Designing an antibody against elongation factor Tu

The target is elongation factor Tu from Paenibacillaceae.

Target sequence: MFELEVKDVFKITGRGYVIAGEITESGAILRNGDTLVNKEDREQKIEVNSIEMLNYGSASRKLNHIGFLTDISDEAAKALVGKRLCKK

Starting antibody Fv, each chain numbered sequentially: VH: EVKLVESGEGLVKPGGSLKLSCAASGFDFDDYFMSWVRQTPEKRLDWVAYIWPISGETYYADTVKGRFTISRDNARNTLYLQMSSLKSEDTAMYYCTRFNFLAQQPIIDVWGTGTTVTVSS VL: DIVMTQSQKFMSTSVGDRVSVTCKASQNVNSFLAWYQQKSGQSPKVVIYSASKRFSGVPDRFTGSGSGTDFTLTISNVQSEDLAEYFCHQLFSDPLTFGGGTKLEIK

Computed backbone of the complex, before any changes:
Amino acid sequence: MFELEVKDVFKITGRGYVIAGEITESGAILRNGDTLVNKEDREQKIEVNSIEMLNYGSASRKLNHIGFLTDISDEAAKALVGKRLCKK
Amino acid sequence: EVKLVESGEGLVKPGGSLKLSCAASGFDFDDYFMSWVRQTPEKRLDWVAYIWPISGETYYADTVKGRFTISRDNARNTLYLQMSSLKSEDTAMYYCTRFNFLAQQPIIDVWGTGTTVTVSS
Amino acid sequence: DIVMTQSQKFMSTSVGDRVSVTCKASQNVNSFLAWYQQKSGQSPKVVIYSASKRFSGVPDRFTGSGSGTDFTLTISNVQSEDLAEYFCHQLFSDPLTFGGGTKLEIK
Repeated sequence: MFELEVKDVFKITGRGYVIAGEITESGAILRNGDTLVNKEDREQKIEVNSIEMLNYGSASRKLNHIGFLTDISDEAAKALVGKRLCKK
Repeated sequence: EVKLVESGEGLVKPGGSLKLSCAASGFDFDDYFMSWVRQTPEKRLDWVAYIWPISGETYYADTVKGRFTISRDNARNTLYLQMSSLKSEDTAMYYCTRFNFLAQQPIIDVWGTGTTVTVSS
Repeated sequence: DIVMTQSQKFMSTSVGDRVSVTCKASQNVNSFLAWYQQKSGQSPKVVIYSASKRFSGVPDRFTGSGSGTDFTLTISNVQSEDLAEYFCHQLFSDPLTFGGGTKLEIK
């Protein structure tokens, strides 16, 4: 089962917010168009609009980090830091 | 107008400590990675450290690891660099910088005005 | 550490000329390469990112090229305001290293 722990949220100028996280359950793949839910609030749906590959400091062993763009408010996105998201 | 203004310049002896501050304005500070870059008297640019926007996860150049601490106060729109066990090779102009991600790649898109640290006997 | 080498420390040119500043990486950095311009007494500012993309407000006469290990910043029709030091910077792998700089002068 796919599960992602949200590590941070940051802005890409002109494109919006990236939800950045660490994949904690192996064997599942995130794809554009997937819907994630917050494990603490299963009514909160987070659409995966575009996968953003976070390739910085690859020697620092951050290779299992993934990012995606979503259409939620600034406030809602930042509130996800520390939360766990899973596939619906 | 996006601005980054450093302060905390000083002349310190080897082994001393100094804390730099960077006041950010004109943008939502907690949206961005922040970093310190220094320029030696020989004009060489050295990346020092960066810090994630919300989580505060930090990364350091090997030359400063264990001696410097980068931190941020998002409520005050301020970036910090706590320096200790200072060496003469730490003498430089220290720039506060903002990272942005363009084309899915990091970039320093804003540089501060710089503040000088001098370490000498 | 990835070493970024700018083999020319100084380059002389005339207004209207075309100049090329080179930068070599000791390891592949893909396109994670930026160019900064620093005028005397000023902070650096970005001119090129992702090896070849112009930052907002940068004149068309600035072009970046290359990928992997060999990179070039080309300034066509050099203007007096282009007199500066130019640094390349890799953002592929920590530590995020800079080139040694190339100072562009008018003769």

All structures and effects on binding are computed estimates, untested by experiment.

Problem: The starting design, our first incumbent, has no reliable pose, so its contacts are unknown. What does heavy Y32S + F33L, shrinking neighboring CDR-H1 aromatics, do?

Solution: The mutant ranks lower. It also lacks a reliable pose, leaving the cause unclear.

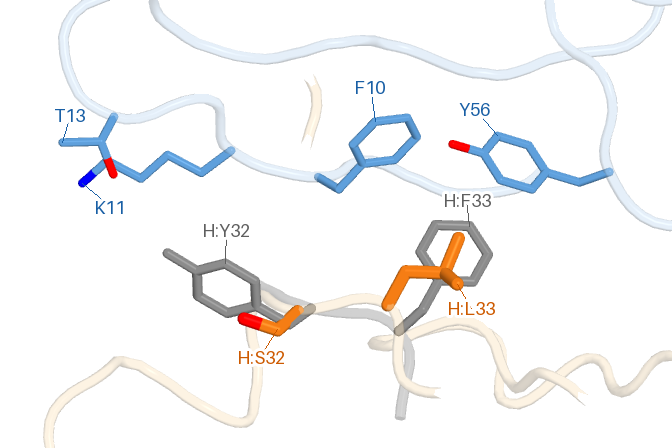
Heavy Y32S + F33L with target Phe10 and Tyr56; old side chains are gray, new ones orange and target residues blue. Throughout, dashed lines are the polar contacts of just the one model drawn; the text follows the consensus of the predictions, so the two can differ.

Problem: Does heavy P53K + S55R + L102F, adding positive charge to CDR-H2 and a ring to CDR-H3, help?

Solution: The predicted effect is negative, and no dependable pose emerges.

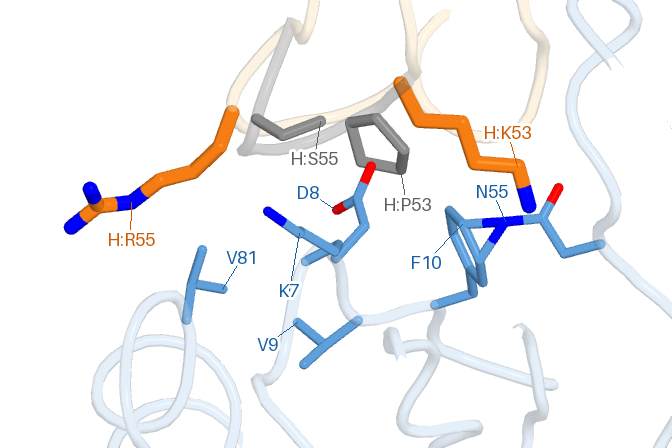
Heavy S55R + P53K with target Lys7, Asp8 and Phe10.

Problem: How does trimming aromatics through heavy F33L + W52F + light F92V fare?

Solution: It ranks lower, with no trustworthy contacts to say why.

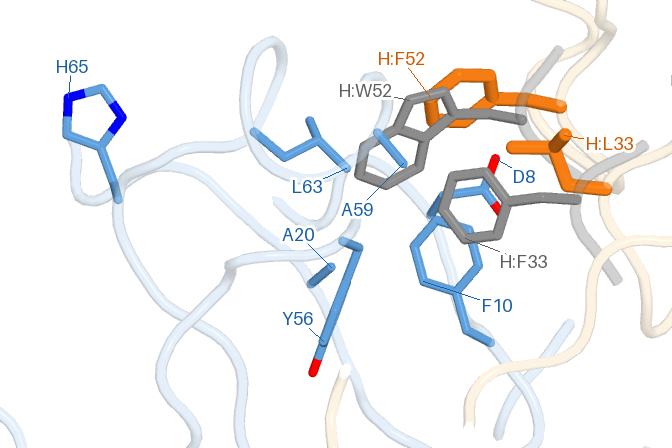
Heavy W52F + F33L with target Asp8, Phe10 and Tyr56.

Problem: Heavy P53D + light F32Y + D94S adds an acid to CDR-H2, removes one from CDR-L3 and gives CDR-L1 a hydroxyl. What follows?

Solution: Placement stays uncertain, and the predicted effect is negative.

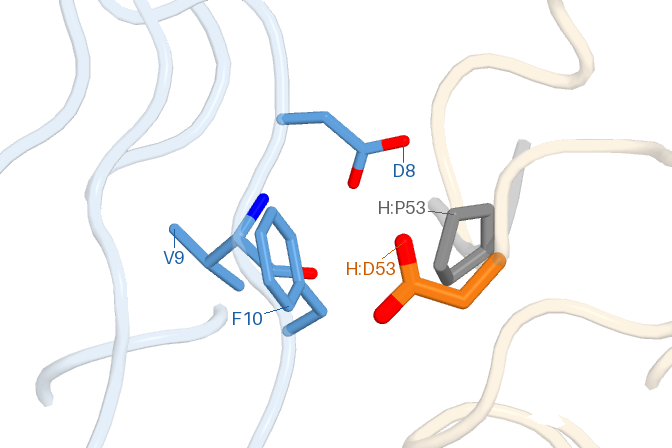
Heavy P53D with target Asp8, Val9 and Phe10.

Problem: What if CDR-H2 turns more positive and CDR-L3 loses a hydroxyl, through heavy S55R + E57L + light S93A?

Solution: This mutant ranks lower and remains unplaced.

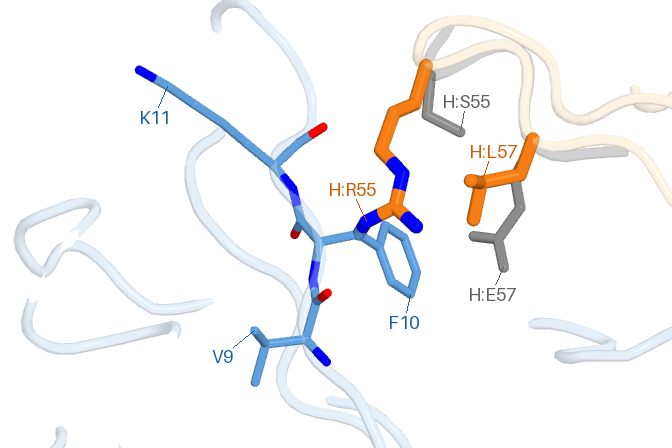
Heavy S55R + E57L with target Val9, Phe10 and Lys11, the old binder overlaid on the new pose.

Problem: Heavy D31Q + F33W + W52Y neutralizes a CDR-H1 acid and resizes nearby aromatics. Is that useful?

Solution: The predicted effect is negative, with the pose still unresolved.

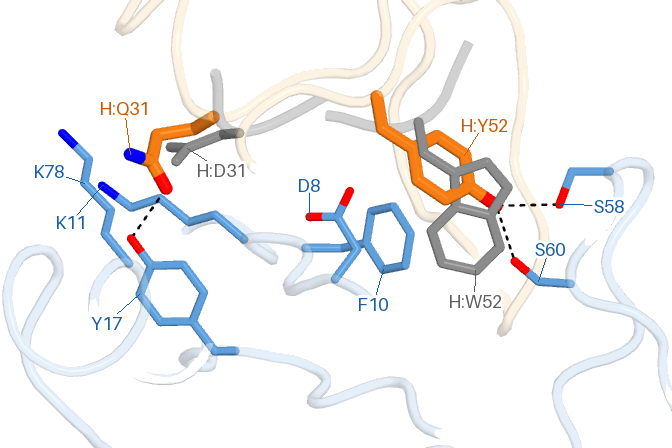
Heavy D31Q + W52Y with target Asp8, Lys11 and Lys78.

Problem: What comes of redistributing polarity across CDR-H2 with heavy I54N + S55V + Y59F?

Solution: It ranks below the incumbent, without a credible pose to interpret.

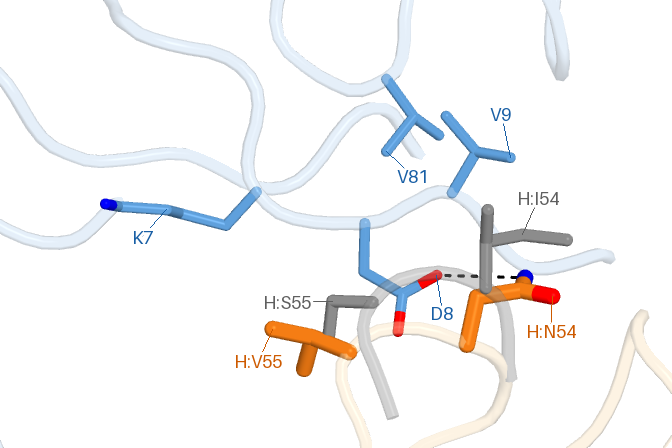
Heavy I54N + S55V with target Asp8 and Val81.

Problem: Heavy D30Q + W52K + I54K removes a CDR-H1 acid and puts lysines in place of CDR-H2 hydrophobes. Where does it rank?

Solution: It ranks lower, and its placement is again unreliable.

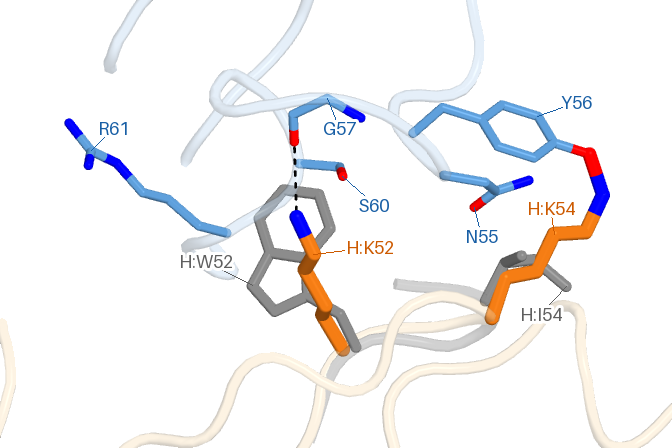
Heavy W52K + I54K with target Tyr56 and Arg61, the old binder overlaid on the new pose.

Problem: Heavy T58S + F101Q + Q104D trims CDR-H2 and gives CDR-H3 an amide for a ring and an acid for an amide. What happens?

Solution: The mutant ranks higher, adopts a credible pose and becomes the incumbent. Heavy Gln101 rests against target Ile12 and Tyr56, hydrogen bonding to the latter. Heavy Asp104 grazes target Arg15 and Asn55, while heavy Ser58 makes no lasting contact. Glutamine may suit this spot because it can both pack and hydrogen bond, though no swap is tested alone.

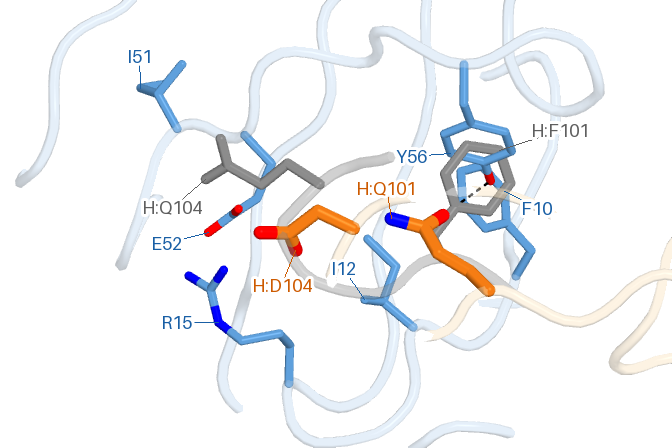
Heavy F101Q + Q104D with target Ile12, Arg15 and Tyr56.

Problem: Heavy Ile54 lies against target Asp8, Lys78 and Val81, its backbone hydrogen bonding to Asp8. Heavy Phe99 has no stable contact, and light Leu91 brushes target Tyr56 and Gly57. What does heavy I54V + F99M + light L91F do?

Solution: The predicted effect is strongly negative, and the pose becomes unreliable. Valine may be too short to fill the patch, although the other swaps could equally disturb the loops.

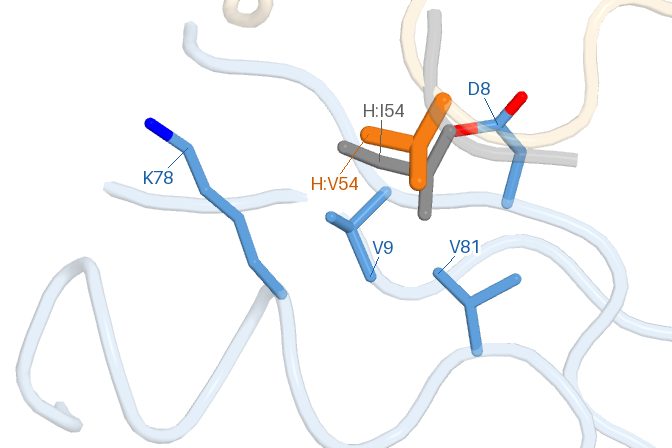
Heavy I54V with target Asp8, Lys78 and Val81.

Problem: Heavy Asp31 contacts target Lys11, hydrogen bonds to target Tyr17 and forms a salt bridge with target Lys78. Heavy Pro53 sits against target Asp8. How does heavy D31K + P53Y fare?

Solution: It ranks far lower, with no dependable pose. The new lysine probably repels the target's lysines, and tyrosine may crowd the proline's space.

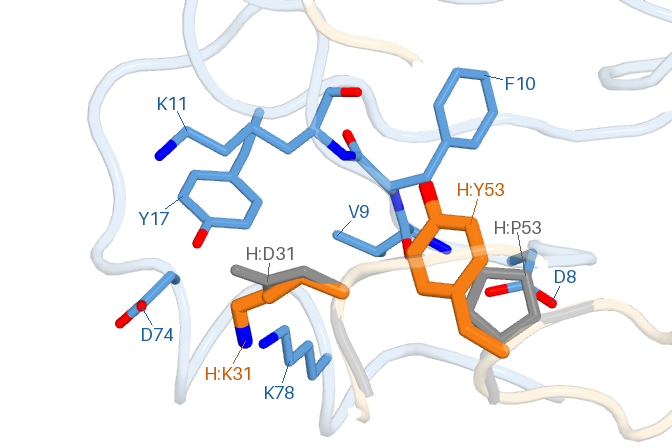
Heavy D31K + P53Y with target Asp8, Lys11 and Lys78, the mutant overlaid on the earlier pose.

Problem: Heavy Ile107 in CDR-H3 makes no lasting contact, while light Phe32 leans on target Asn55. What about heavy I107L + light F32L?

Solution: The predicted effect is positive, and both swaps carry forward. Heavy Leu107 stays off the target, and light Leu32 still meets target Asn55. Elsewhere, heavy Tyr59 gains a hydrogen bond to target Lys62, and light Asp94 settles against target Ser58. The benefit may be indirect, since the swapped positions gain no partners.

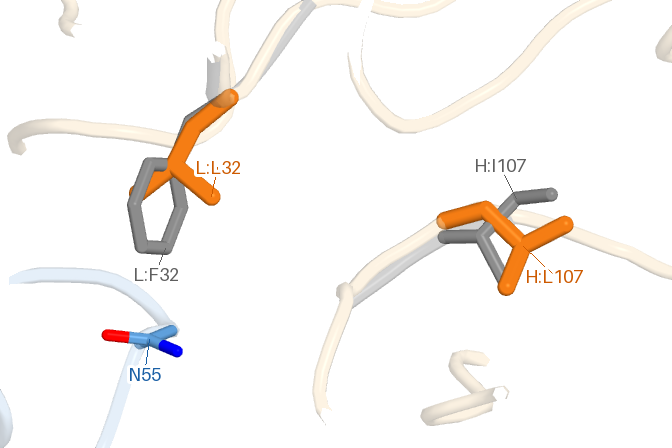
Light F32L + heavy I107L with target Asn55, the old binder overlaid on the new pose.

Problem: Heavy Asp31 holds target Tyr17 and Lys78 as before and pairs backbone to backbone with target Lys11. Heavy Leu102 rests on target Thr13. What follows from heavy D31N + L102R?

Solution: The mutant ranks far lower and cannot be placed reliably. Asparagine keeps aspartate's size but cannot form the salt bridge, which suggests that charge matters. The arginine may also be responsible.

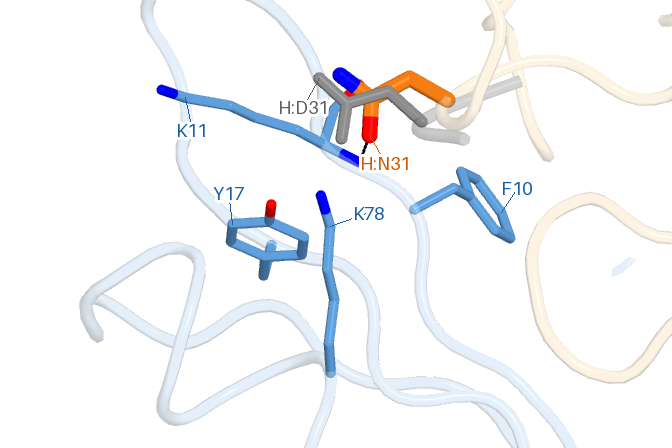
Heavy D31N with target Lys11, Tyr17 and Lys78.

Problem: Heavy Phe33 nestles against target Phe10 and Tyr56, and heavy Glu57 just reaches target Lys62. Does heavy F33Y + E57Y help?

Solution: The predicted effect is negative. Heavy Tyr33 keeps the same partners, heavy Tyr57 skims target Lys7, and heavy Tyr59 loses its hydrogen bond to target Lys62. The added hydroxyl at heavy 33 gains no bond, and removing an acid near lysines may be costly.

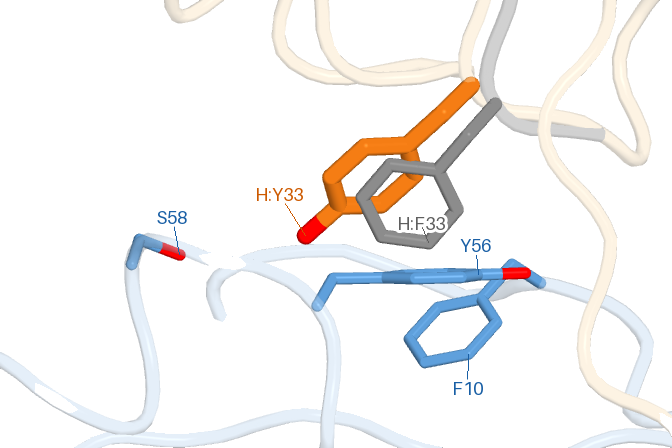
Heavy F33Y with target Phe10, Tyr56 and Ser58.

Problem: Heavy Asp30 and Asp31 both form salt bridges with target Lys78, and Asp31 also engages target Lys11 and Tyr17. What does heavy D30E + D31T do?

Solution: It ranks much lower, and the pose is no longer credible. Losing the charge at heavy 31 is again a plausible cause, though the longer glutamate could also fit poorly.

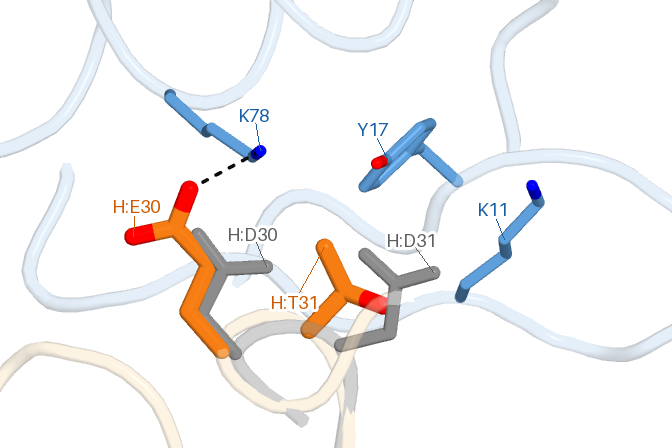
Heavy D30E + D31T with target Lys11, Tyr17 and Lys78.

Problem: Heavy Pro53 presses against target Asp8 and Phe10, while light Leu96 in CDR-L3 grazes target Gly57. How does heavy P53G + light L96I compare?

Solution: The pose turns uncertain, and the predicted effect is strongly negative. Every mutant replacing this proline ranks lower, so its compact, rigid ring may shape CDR-H2, although it is never swapped alone.

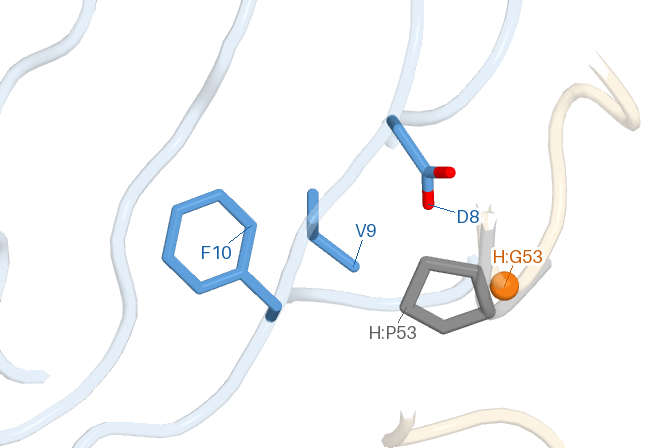
Heavy P53G with target Asp8, Val9 and Phe10.

Problem: Heavy Ile108 has no stable contact, light Leu32 meets target Asn55, and light Phe92 brushes target Ser60 and Arg61. What comes of heavy I108M + light L32Y + F92E?

Solution: It ranks far higher and becomes the incumbent. Light Tyr32 spans target Asn55 and Arg61, the backbone of light Glu92 hydrogen bonds to that arginine, and heavy Met108 stays off the target. Heavy Glu57 gains a salt bridge with target Lys7, while heavy Trp52 and Tyr59 reach target Ser60 and Ala59, respectively. Heavy Tyr59 gives up its hydrogen bond to target Lys62, and light Asp94 loses one to target Ser58.

A ring and an acid plausibly suit an arginine's surroundings, though light Glu92 forms no salt bridge. Light Tyr32 also appeared in an earlier, lower-ranking mutant, so its value may depend on the surrounding swaps.

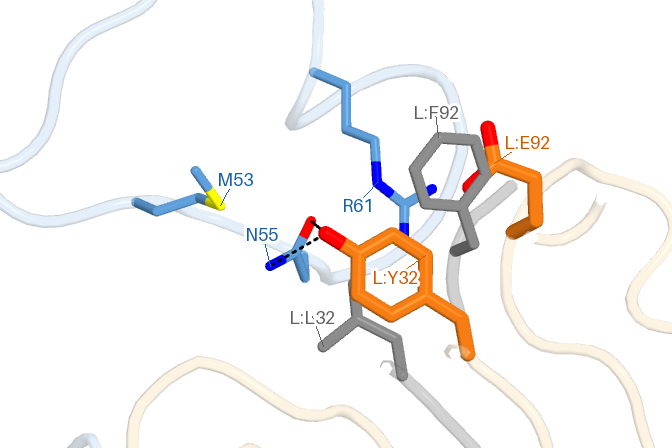
Light L32Y + F92E with target Met53, Asn55 and Arg61.

This last mutant is the overall best, ranking far above the start with a confidently predicted interface. It carries heavy T58S + F101Q + Q104D + I107L + I108M and light F32Y + F92E.

Final sequence: VH: EVKLVESGEGLVKPGGSLKLSCAASGFDFDDYFMSWVRQTPEKRLDWVAYIWPISGESYYADTVKGRFTISRDNARNTLYLQMSSLKSEDTAMYYCTRFNQLADQPLMDVWGTGTTVTVSS VL: DIVMTQSQKFMSTSVGDRVSVTCKASQNVNSYLAWYQQKSGQSPKVVIYSASKRFSGVPDRFTGSGSGTDFTLTISNVQSEDLAEYFCHQLESDPLTFGGGTKLEIK

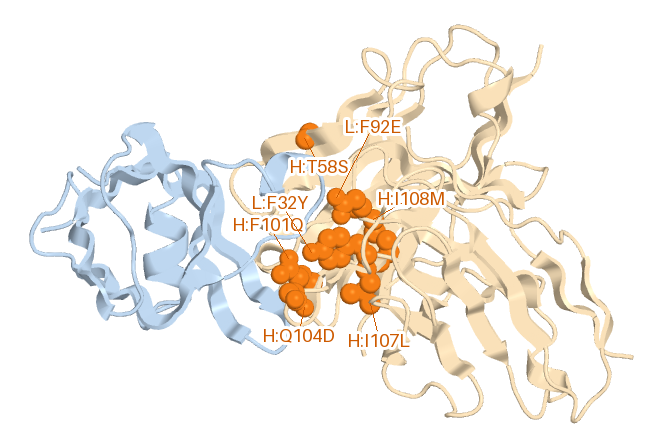
The final complex, with the target pale blue, the binder pale orange and side chains differing from the start as orange spheres.

What does this target want? The predictions favor acids facing its lysines: heavy Asp30 and Asp31 at target Lys78, and heavy Glu57 at target Lys7. Around target Asp8, Phe10 and Tyr56, they favor close packing by rigid heavy Pro53, hydrophobic Ile54 and aromatic Phe33 and Trp52, with heavy Ser55 hydrogen bonding to target Asp8.

In CDR-H3, they favor polar heavy Gln101, which hydrogen bonds to the backbone of target Thr13, Met53 and Asn55. On the light chain, they favor aromatic Tyr32 and the backbones of Leu91 and Glu92 at target Arg61, with polar Ser93 and Asp94 at target Ser58.

They argue against neutralizing or reversing heavy Asp31, replacing heavy Pro53 or Ile54, and adding positive charge to the heavy loops. Because swaps always come in groups, these preferences remain inferences about predicted binding.